The target is a carbonic anhydrase from Dothideomycetes incertae sedis.

Target sequence: MLTNIFSVALLLSSASASCLHGTSLMPRRLNKRAAGEVEVSNFGYTGLTGPLNWHNIEADNELCNTGSNQSPINIDDTVALATEAPSIDIANVEAAEFENLGTTLETVVNGTTTLGGQDFSLAQFHLHTPSEHRIGDEYFPLEMHMVHEAADDSGKIVVLAVLFQLSDDGTTGTDLLSAATAHIDDVVEPGTVTETAALDFAPLVEHLTTTPLLNYTGSLTTPPCSEDVTFFVTQQPMPLDVATYNKVKRVIKFNSRFTQNSLGQANLLDQGTLANIAAAEEPAAEEAVAEEAVAEDDAAAEEPAAEETAMAEHETSKSSAAATNSTAEAAAGEGEEQKVASNAEQLYALSAMLQEVDSAIHEIIG

Starting minibinder sequence: SRPKRVAGYFPEYLKGFTEKQLEELYQSFLPYLQIKLEDFGYDSDISADDFTDEELAKLFYKFLFGN

Predicted starting complex, target first:
Amino acid sequence: MLTNIFSVALLLSSASASCLHGTSLMPRRLNKRAAGEVEVSNFGYTGLTGPLNWHNIEADNELCNTGSNQSPINIDDTVALATEAPSIDIANVEAAEFENLGTTLETVVNGTTTLGGQDFSLAQFHLHTPSEHRIGDEYFPLEMHMVHEAADDSGKIVVLAVLFQLSDDGTTGTDLLSAATAHIDDVVEPGTVTETAALDFAPLVEHLTTTPLLNYTGSLTTPPCSEDVTFFVTQQPMPLDVATYNKVKRVIKFNSRFTQNSLGQANLLDQGTLANIAAAEEPAAEEAVAEEAVAEDDAAAEEPAAEETAMAEHETSKSSAAATNSTAEAAAGEGEEQKVASNAEQLYALSAMLQEVDSAIHEIIG
Amino acid sequence: SRPKRVAGYFPEYLKGFTEKQLEELYQSFLPYLQIKLEDFGYDSDISADDFTDEELAKLFYKFLFGN
């Protein structure tokens, strides 16, 4: 009986390692991807599957709310520049496997990055919109993560994080991104796989080896949020054309983890107050439901404490939105005979989005 | 300061957040809102500045705790 329990535990531990590495080094994983299917991530970036709640999705995600060296960060002048440029060897390819993981778009590639005489095997790169790192409080339109594992058995991970900025003309971009995403319409659905166009890594390698890199040690930016991940972040962004940005964003939408506390500080989620809310709501809601549920429903609907103040400003806001609607309604009134559908449809879609938020608030707050 | 627009409207659940938590989460919310507006087709004409503080606070709540 005990031997069988140990055998099951060992097998489960071995099976769960794939998300940690984000790598296709094992032939069985490559064959799984080559079969036109990939495993879809079980986390997201908003609401109940979002970064506030990742630690509750699986027990292995504990560091997401307890780690003191979490990524991404808002990079300030305390983050040093790397003292050595990487040596990067990535061969151009006629095609690479391109995958929708549900949470990102991943390109399976092979290469070697050498840092301080140590070799790191490149497994894949994937995309975030917007960027995950900030520099001086600024978000960038897109961030690429090139994920590497140490060639030895140390389990060390290096991420080269490449920031992208929209070009002034909107048409100058980075050909690697355009080529990697050339067949993105084949992978709109999570779990699907296609191939890229031909990939030329030379401009990316030149940028990474000839421009300053910000260097710090943090974590994976996705579950399980494992620490001891070495980051090199481009201080100068590469160019992004509007067409490539828009097609990536339409598929990924929003997949950025909020920036974490300063390195070495207590985890933002472990700082008492957020944990206290979660604990307090479950037991207090059950004991107070007869009276507090009524007040909570009234507060969500029209109640005088915080909701009366919020509802007074909400009604003022709807009056301000009605002033905005008056501008659009004046245009829609005149455009009702000309182009009514465009402006009126925009106002209805925005109103529906706001109503959905109100319905969600009533459901949760009561 | 930065999350000032939303902090005054949801005092009960925002009481549980530190100032640093609110800042990091609100800064993450702004690009999310912009992407969501663009997905609805409001690319250049509507931004966070076109919402009242109360409307932003409701959208921020959905970002944090919605389905």

All structures and effects on binding described here came from computational prediction, not from laboratory measurement.

The first trial combined S28G and E54R in the starting binder, which served as the template. S28, in the binder's second helix, rested against target F258, while E54, in the third, had no lasting contact with the target. Predicted binding after these mutations was much weaker. G28 only grazed target F254 and F258, R54 found no partner, and the binder shifted, with its K20 leaving target L268 and its F17 reaching target T273. Glycine removes a side chain and tends to destabilize helices, which may have mattered, although the two mutations' effects could not be separated.

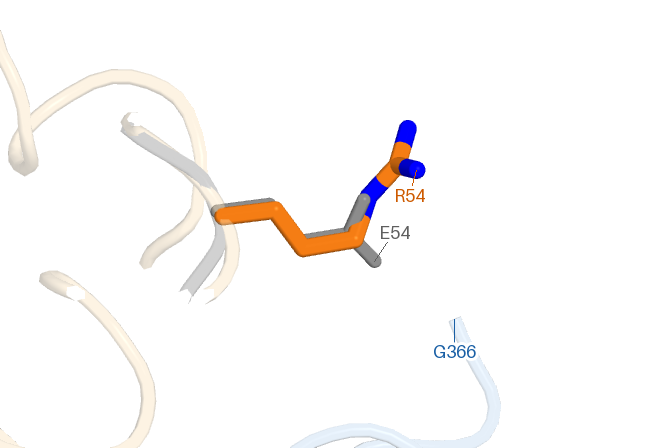
E54R near target G366, with the old binder laid onto the new pose, the old side chain in gray, the new one in orange and target residues in blue. The close-ups each come from a single predicted structure, whose polar contacts are dashed; the text follows the consensus of the predictions, so the two can differ.

The second trial paired S28L, at the same contact with target F258, with G66L. G66, in the binder's terminal loop, formed a backbone-to-backbone hydrogen bond with target L48. This variant was predicted to bind far less strongly, and it could not be placed on the target with confidence. Leucine may have been too bulky at 28, or the loop may have needed glycine's conformational freedom. The template was retained.

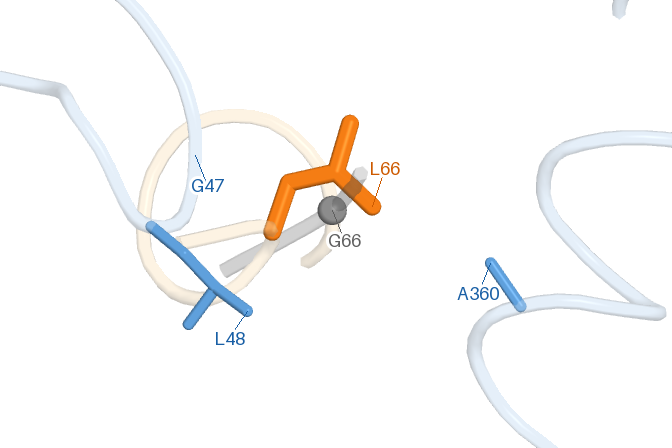
G66L with target G47, L48 and A360, the variant laid onto the template's pose.

The third trial made I46L, at a binder loop residue that did not consistently touch the target. With this mutation, the modelled complex stayed about as strong as before. The binder adopted a different pose, but L46 likewise lacked a steady partner. Exchanging aliphatic isomers apparently mattered little here, and isoleucine was kept.

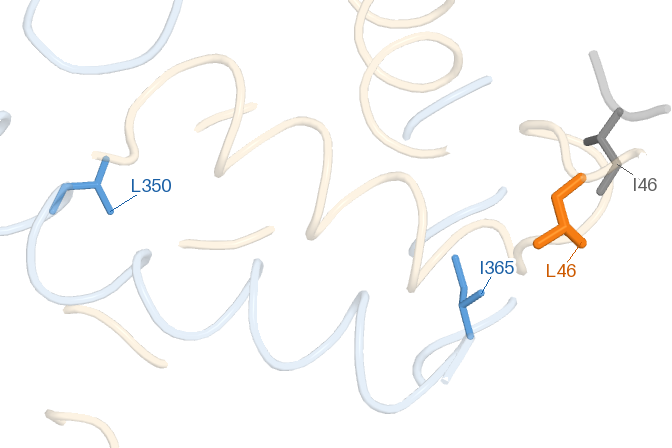
I46L with target L350 and I365.

The fourth trial introduced E54Q and F65K into the third helix. E54 had no regular partner, and F65 brushed target G47, L48 and L52. Carrying both mutations, the binder was severely impaired in predicted binding relative to the template. No reliable arrangement of the complex emerged. A charged lysine might have been poorly suited to the neighborhood of the target's leucines, but the loss of charge at 54 could also have contributed.

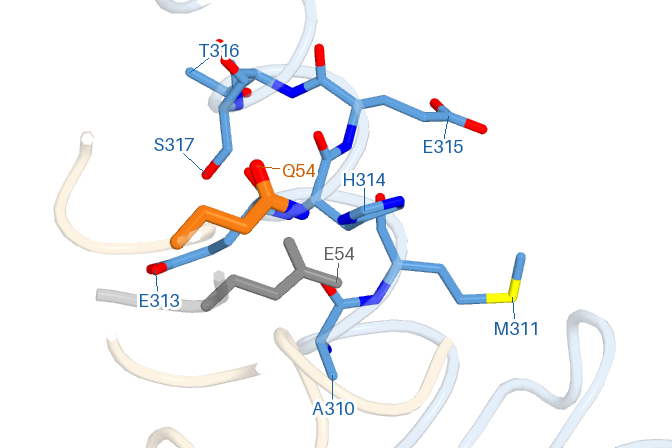
E54Q with target A310, M311 and E313 through S317, the variant laid onto the template's pose.

The fifth trial returned to the unengaged loop residue with I46Y. Binding after this mutation was predicted to be stronger. The pose shifted, yet Y46 made no persistent contact with the target, so direct contacts did not explain the gain. Since leucine had made little difference, the aromatic ring or its hydroxyl may have influenced how the loop settled. This variant became the template.

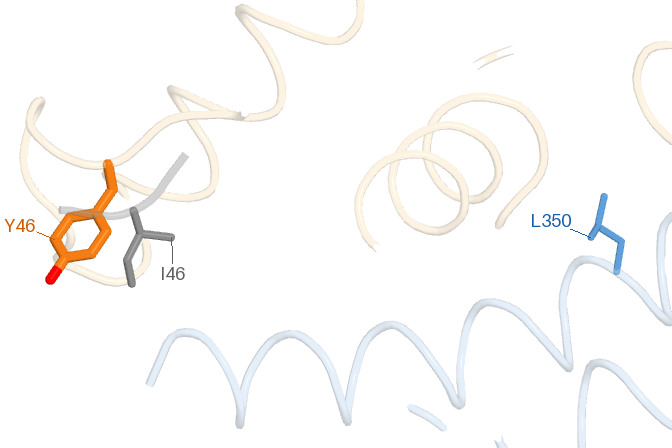
I46Y with target L350.

The sixth trial combined E55T and N67D. In the new template, E55 of the third helix lightly touched target I364, and the terminal N67 hydrogen-bonded to target S351. The variant was expected to bind about as strongly as the template. In a shifted pose, T55 lay against target L354, while D67 only skimmed target L48. A new nonpolar contact may have offset the lost hydrogen bond, or both may have been unimportant. Neither mutation was carried forward.

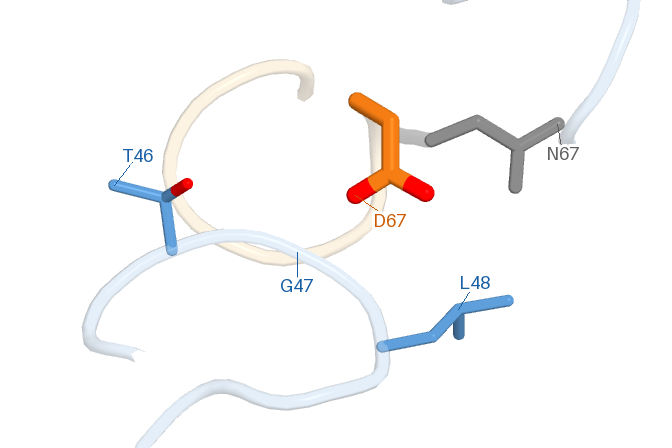
N67D with target T46, G47 and L48, the old binder laid onto the new pose.

The seventh trial made K20L and I35T in the second helix. K20 leaned on target L268, and I35 nestled against target K249, K253 and F254. Owing to this pair, the modelled complex weakened sharply, and the binder's position became uncertain. Isoleucine can cover an aromatic ring and the hydrocarbon stems of lysines, whereas threonine is smaller and more polar. That loss was a plausible cause, although K20L could not be excluded.

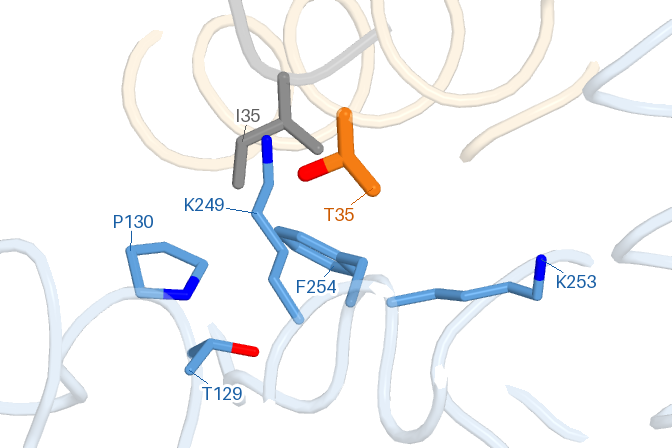
I35T with target T129, P130, K249, K253 and F254.

The eighth trial tested E54I alone, again replacing the glutamate that had no stable target contact. Carrying it, the binder was impaired in computed binding compared with the template. I54 also made no steady contact, and the pose moved. The contacts offered no explanation, but glutamate may have supported the binder's own helix or charge balance. That would fit the declines seen when arginine and glutamine occupied this position alongside other mutations.

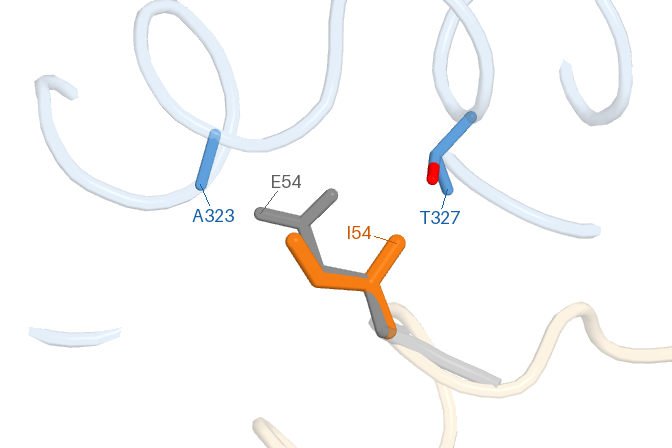
E54I with target A323 and T327, the old binder laid onto the new pose.

The ninth trial made L64I in the third helix, where the leucine sat against target L52. Predicted binding after L64I was weaker. I64 still met L52, and in the shifted pose binder G66 gained a backbone hydrogen bond with target G47. Isoleucine branches closer to the backbone and is less favorable in helices, so it may have fitted less well despite its similar hydrophobicity. The template stood.

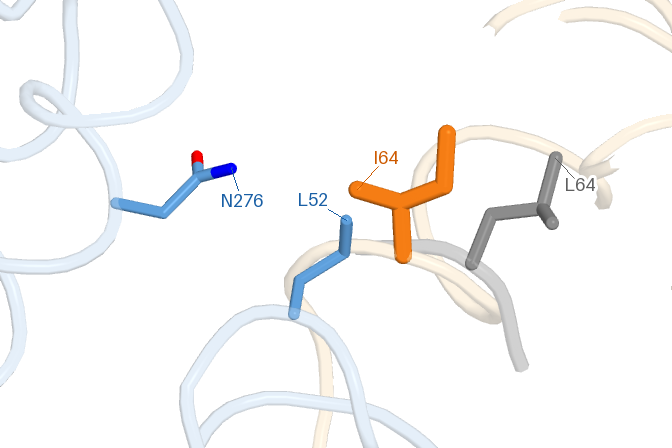
L64I with target L52 and N276.

The tenth trial combined E38D and K62L. E38, in the second helix, formed a salt bridge with target K249, and K62, in the third, lay against target D358. The variant was predicted to bind more strongly. D38 preserved the salt bridge with a shorter side chain, and L62 settled on target V357. As the pose shifted, binder Y32 also reached V357, binder L14 met target I277, and binder K36 formed a salt bridge with D358. Leucine seemed well suited to a valine surface, and K36 supplied the nearby acid with a partner, but neither mutation could be credited alone. Both joined I46Y in the template.

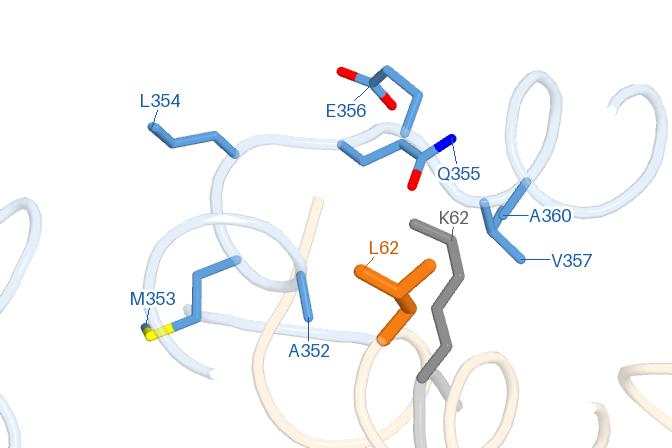
K62L with target residues A352 through V357 and A360.

The eleventh trial paired Y13P with E24N. Y13, in a binder loop, made glancing contact with target T273 and A349. E24, in the second helix, formed a salt bridge with target R134, hydrogen-bonded to target T259, and pressed against T259 and L268. With these mutations, the complex was predicted to weaken. P13 merely brushed target T273, I277 and L347. N24 stayed against T259 and L268 and bonded to the T259 backbone, but the salt bridge disappeared, as did the contact of binder I35 with target F254. The missing charge at 24 was a likely contributor.

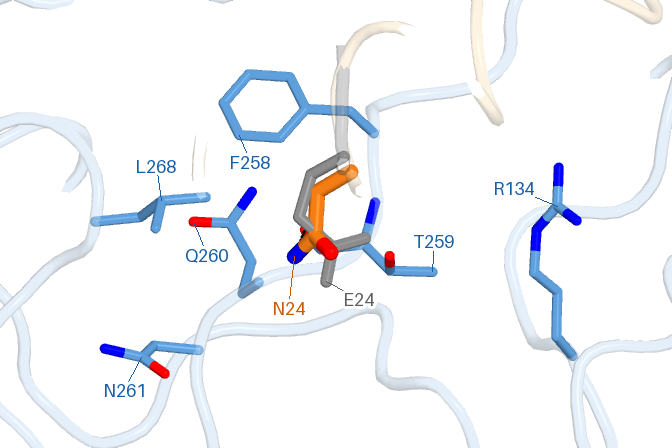
E24N with target R134, F258, T259, Q260, N261 and L268.

The twelfth trial coupled E24N, at the same link to target R134 and T259, with N67T. In this template, N67 had only faint contact with target M353 and E356. Carrying these mutations, the binder was greatly impaired in expected binding, and the prediction gave no dependable placement. Because N67 was so loosely engaged, the loss of glutamate again seemed the likelier cause.

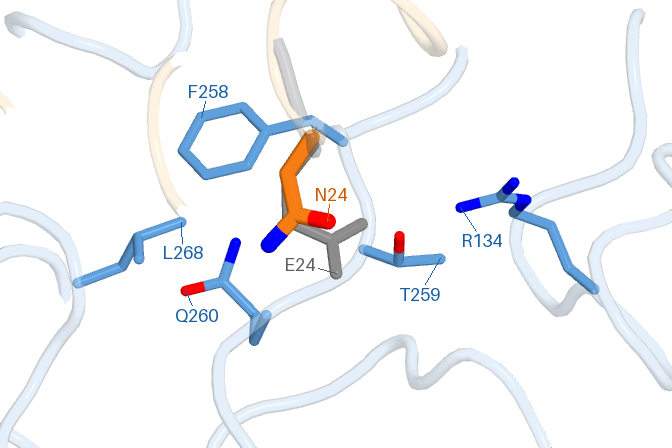
E24N with target R134, F258, T259, Q260 and L268, the variant laid onto the template's pose.

The thirteenth trial made Q27E and D38T in the second helix. Q27 rested on target R134, and D38 held the salt bridge with target K249. Modelled binding after these mutations was weaker. E27 added a salt bridge with R134, but T38 scarcely reached K249. The pose shifted, bringing binder F65 onto target L274 and parting binder L14 from target I277. An additional acid beside an arginine already paired with E24 may not have repaid the loss at K249, though neither mutation was tested alone.

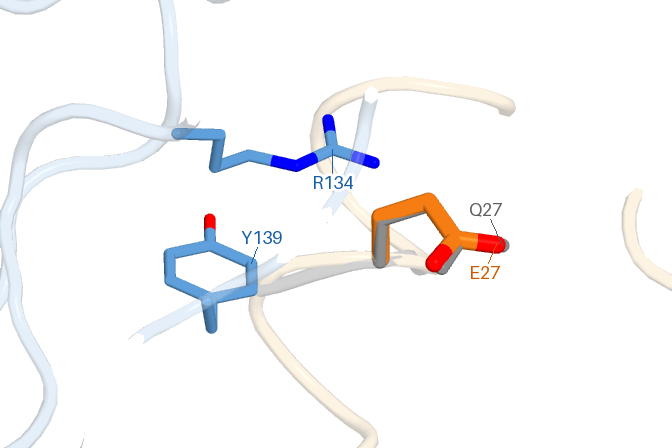
Q27E with target R134 and Y139.

The fourteenth trial isolated E24N, replacing the glutamate that engaged target R134, T259 and L268. The variant was predicted to bind much less strongly, and its location on the target was left unresolved. This mutation was therefore sufficient for a large predicted loss, presumably because the shorter, neutral asparagine could not supply the salt bridge. Why the loss had been milder alongside Y13P remained unclear.

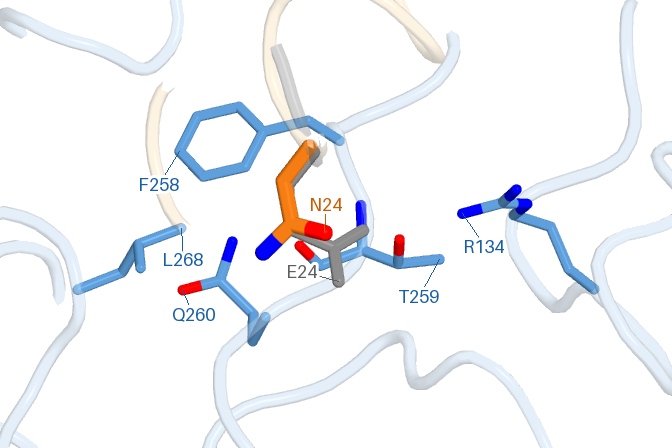
E24N with target R134, F258, T259, Q260 and L268, the variant laid onto the template's pose.

The best design overall came from the tenth trial and carried E38D, I46Y and K62L. Its interface was modelled with confidence, with Y46 now lying against target I365, and its predicted binding was far stronger than that of the starting design.

Final sequence: SRPKRVAGYFPEYLKGFTEKQLEELYQSFLPYLQIKLDDFGYDSDYSADDFTDEELAKLFYLFLFGN

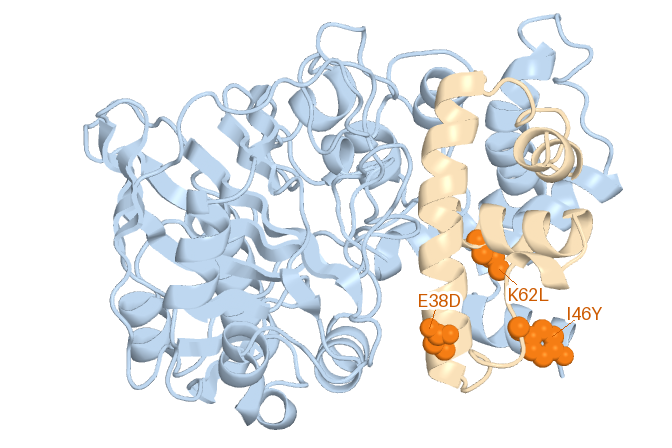
The whole final complex, with the target in pale blue, the binder in pale orange and side chains that differ from the start as orange spheres.

For this target, the predictions favored a second helix that set acids against basic residues. The clearest case was binder E24, facing target R134 and T259. Either glutamate or aspartate at binder position 38 paired with target K249, and binder D39 paired with target K253. Between these charges, the favored designs kept a small serine at 28 against target F258, and hydrophobic bulk at binder Y32 and I35 around target F254.

In the third helix, the predictions favored leucine at 64 against target L52, supported by aromatic F63 and F65. The best design also placed binder L62 on target V357, and binder F40, Y46, F51 and L59 along the target's hydrophobic I361, I364 and I365, although contacts with this end of the target varied between poses. Tyrosine was preferred at binder position 46 and glutamate at 54, for reasons the contacts did not establish.

The predictions argued most directly against asparagine at 24 and isoleucine at 54 or 64. Evidence from paired mutations also cautioned, less conclusively, against glycine or leucine at 28, threonine at 35 or 38, lysine at 65 and leucine at 66.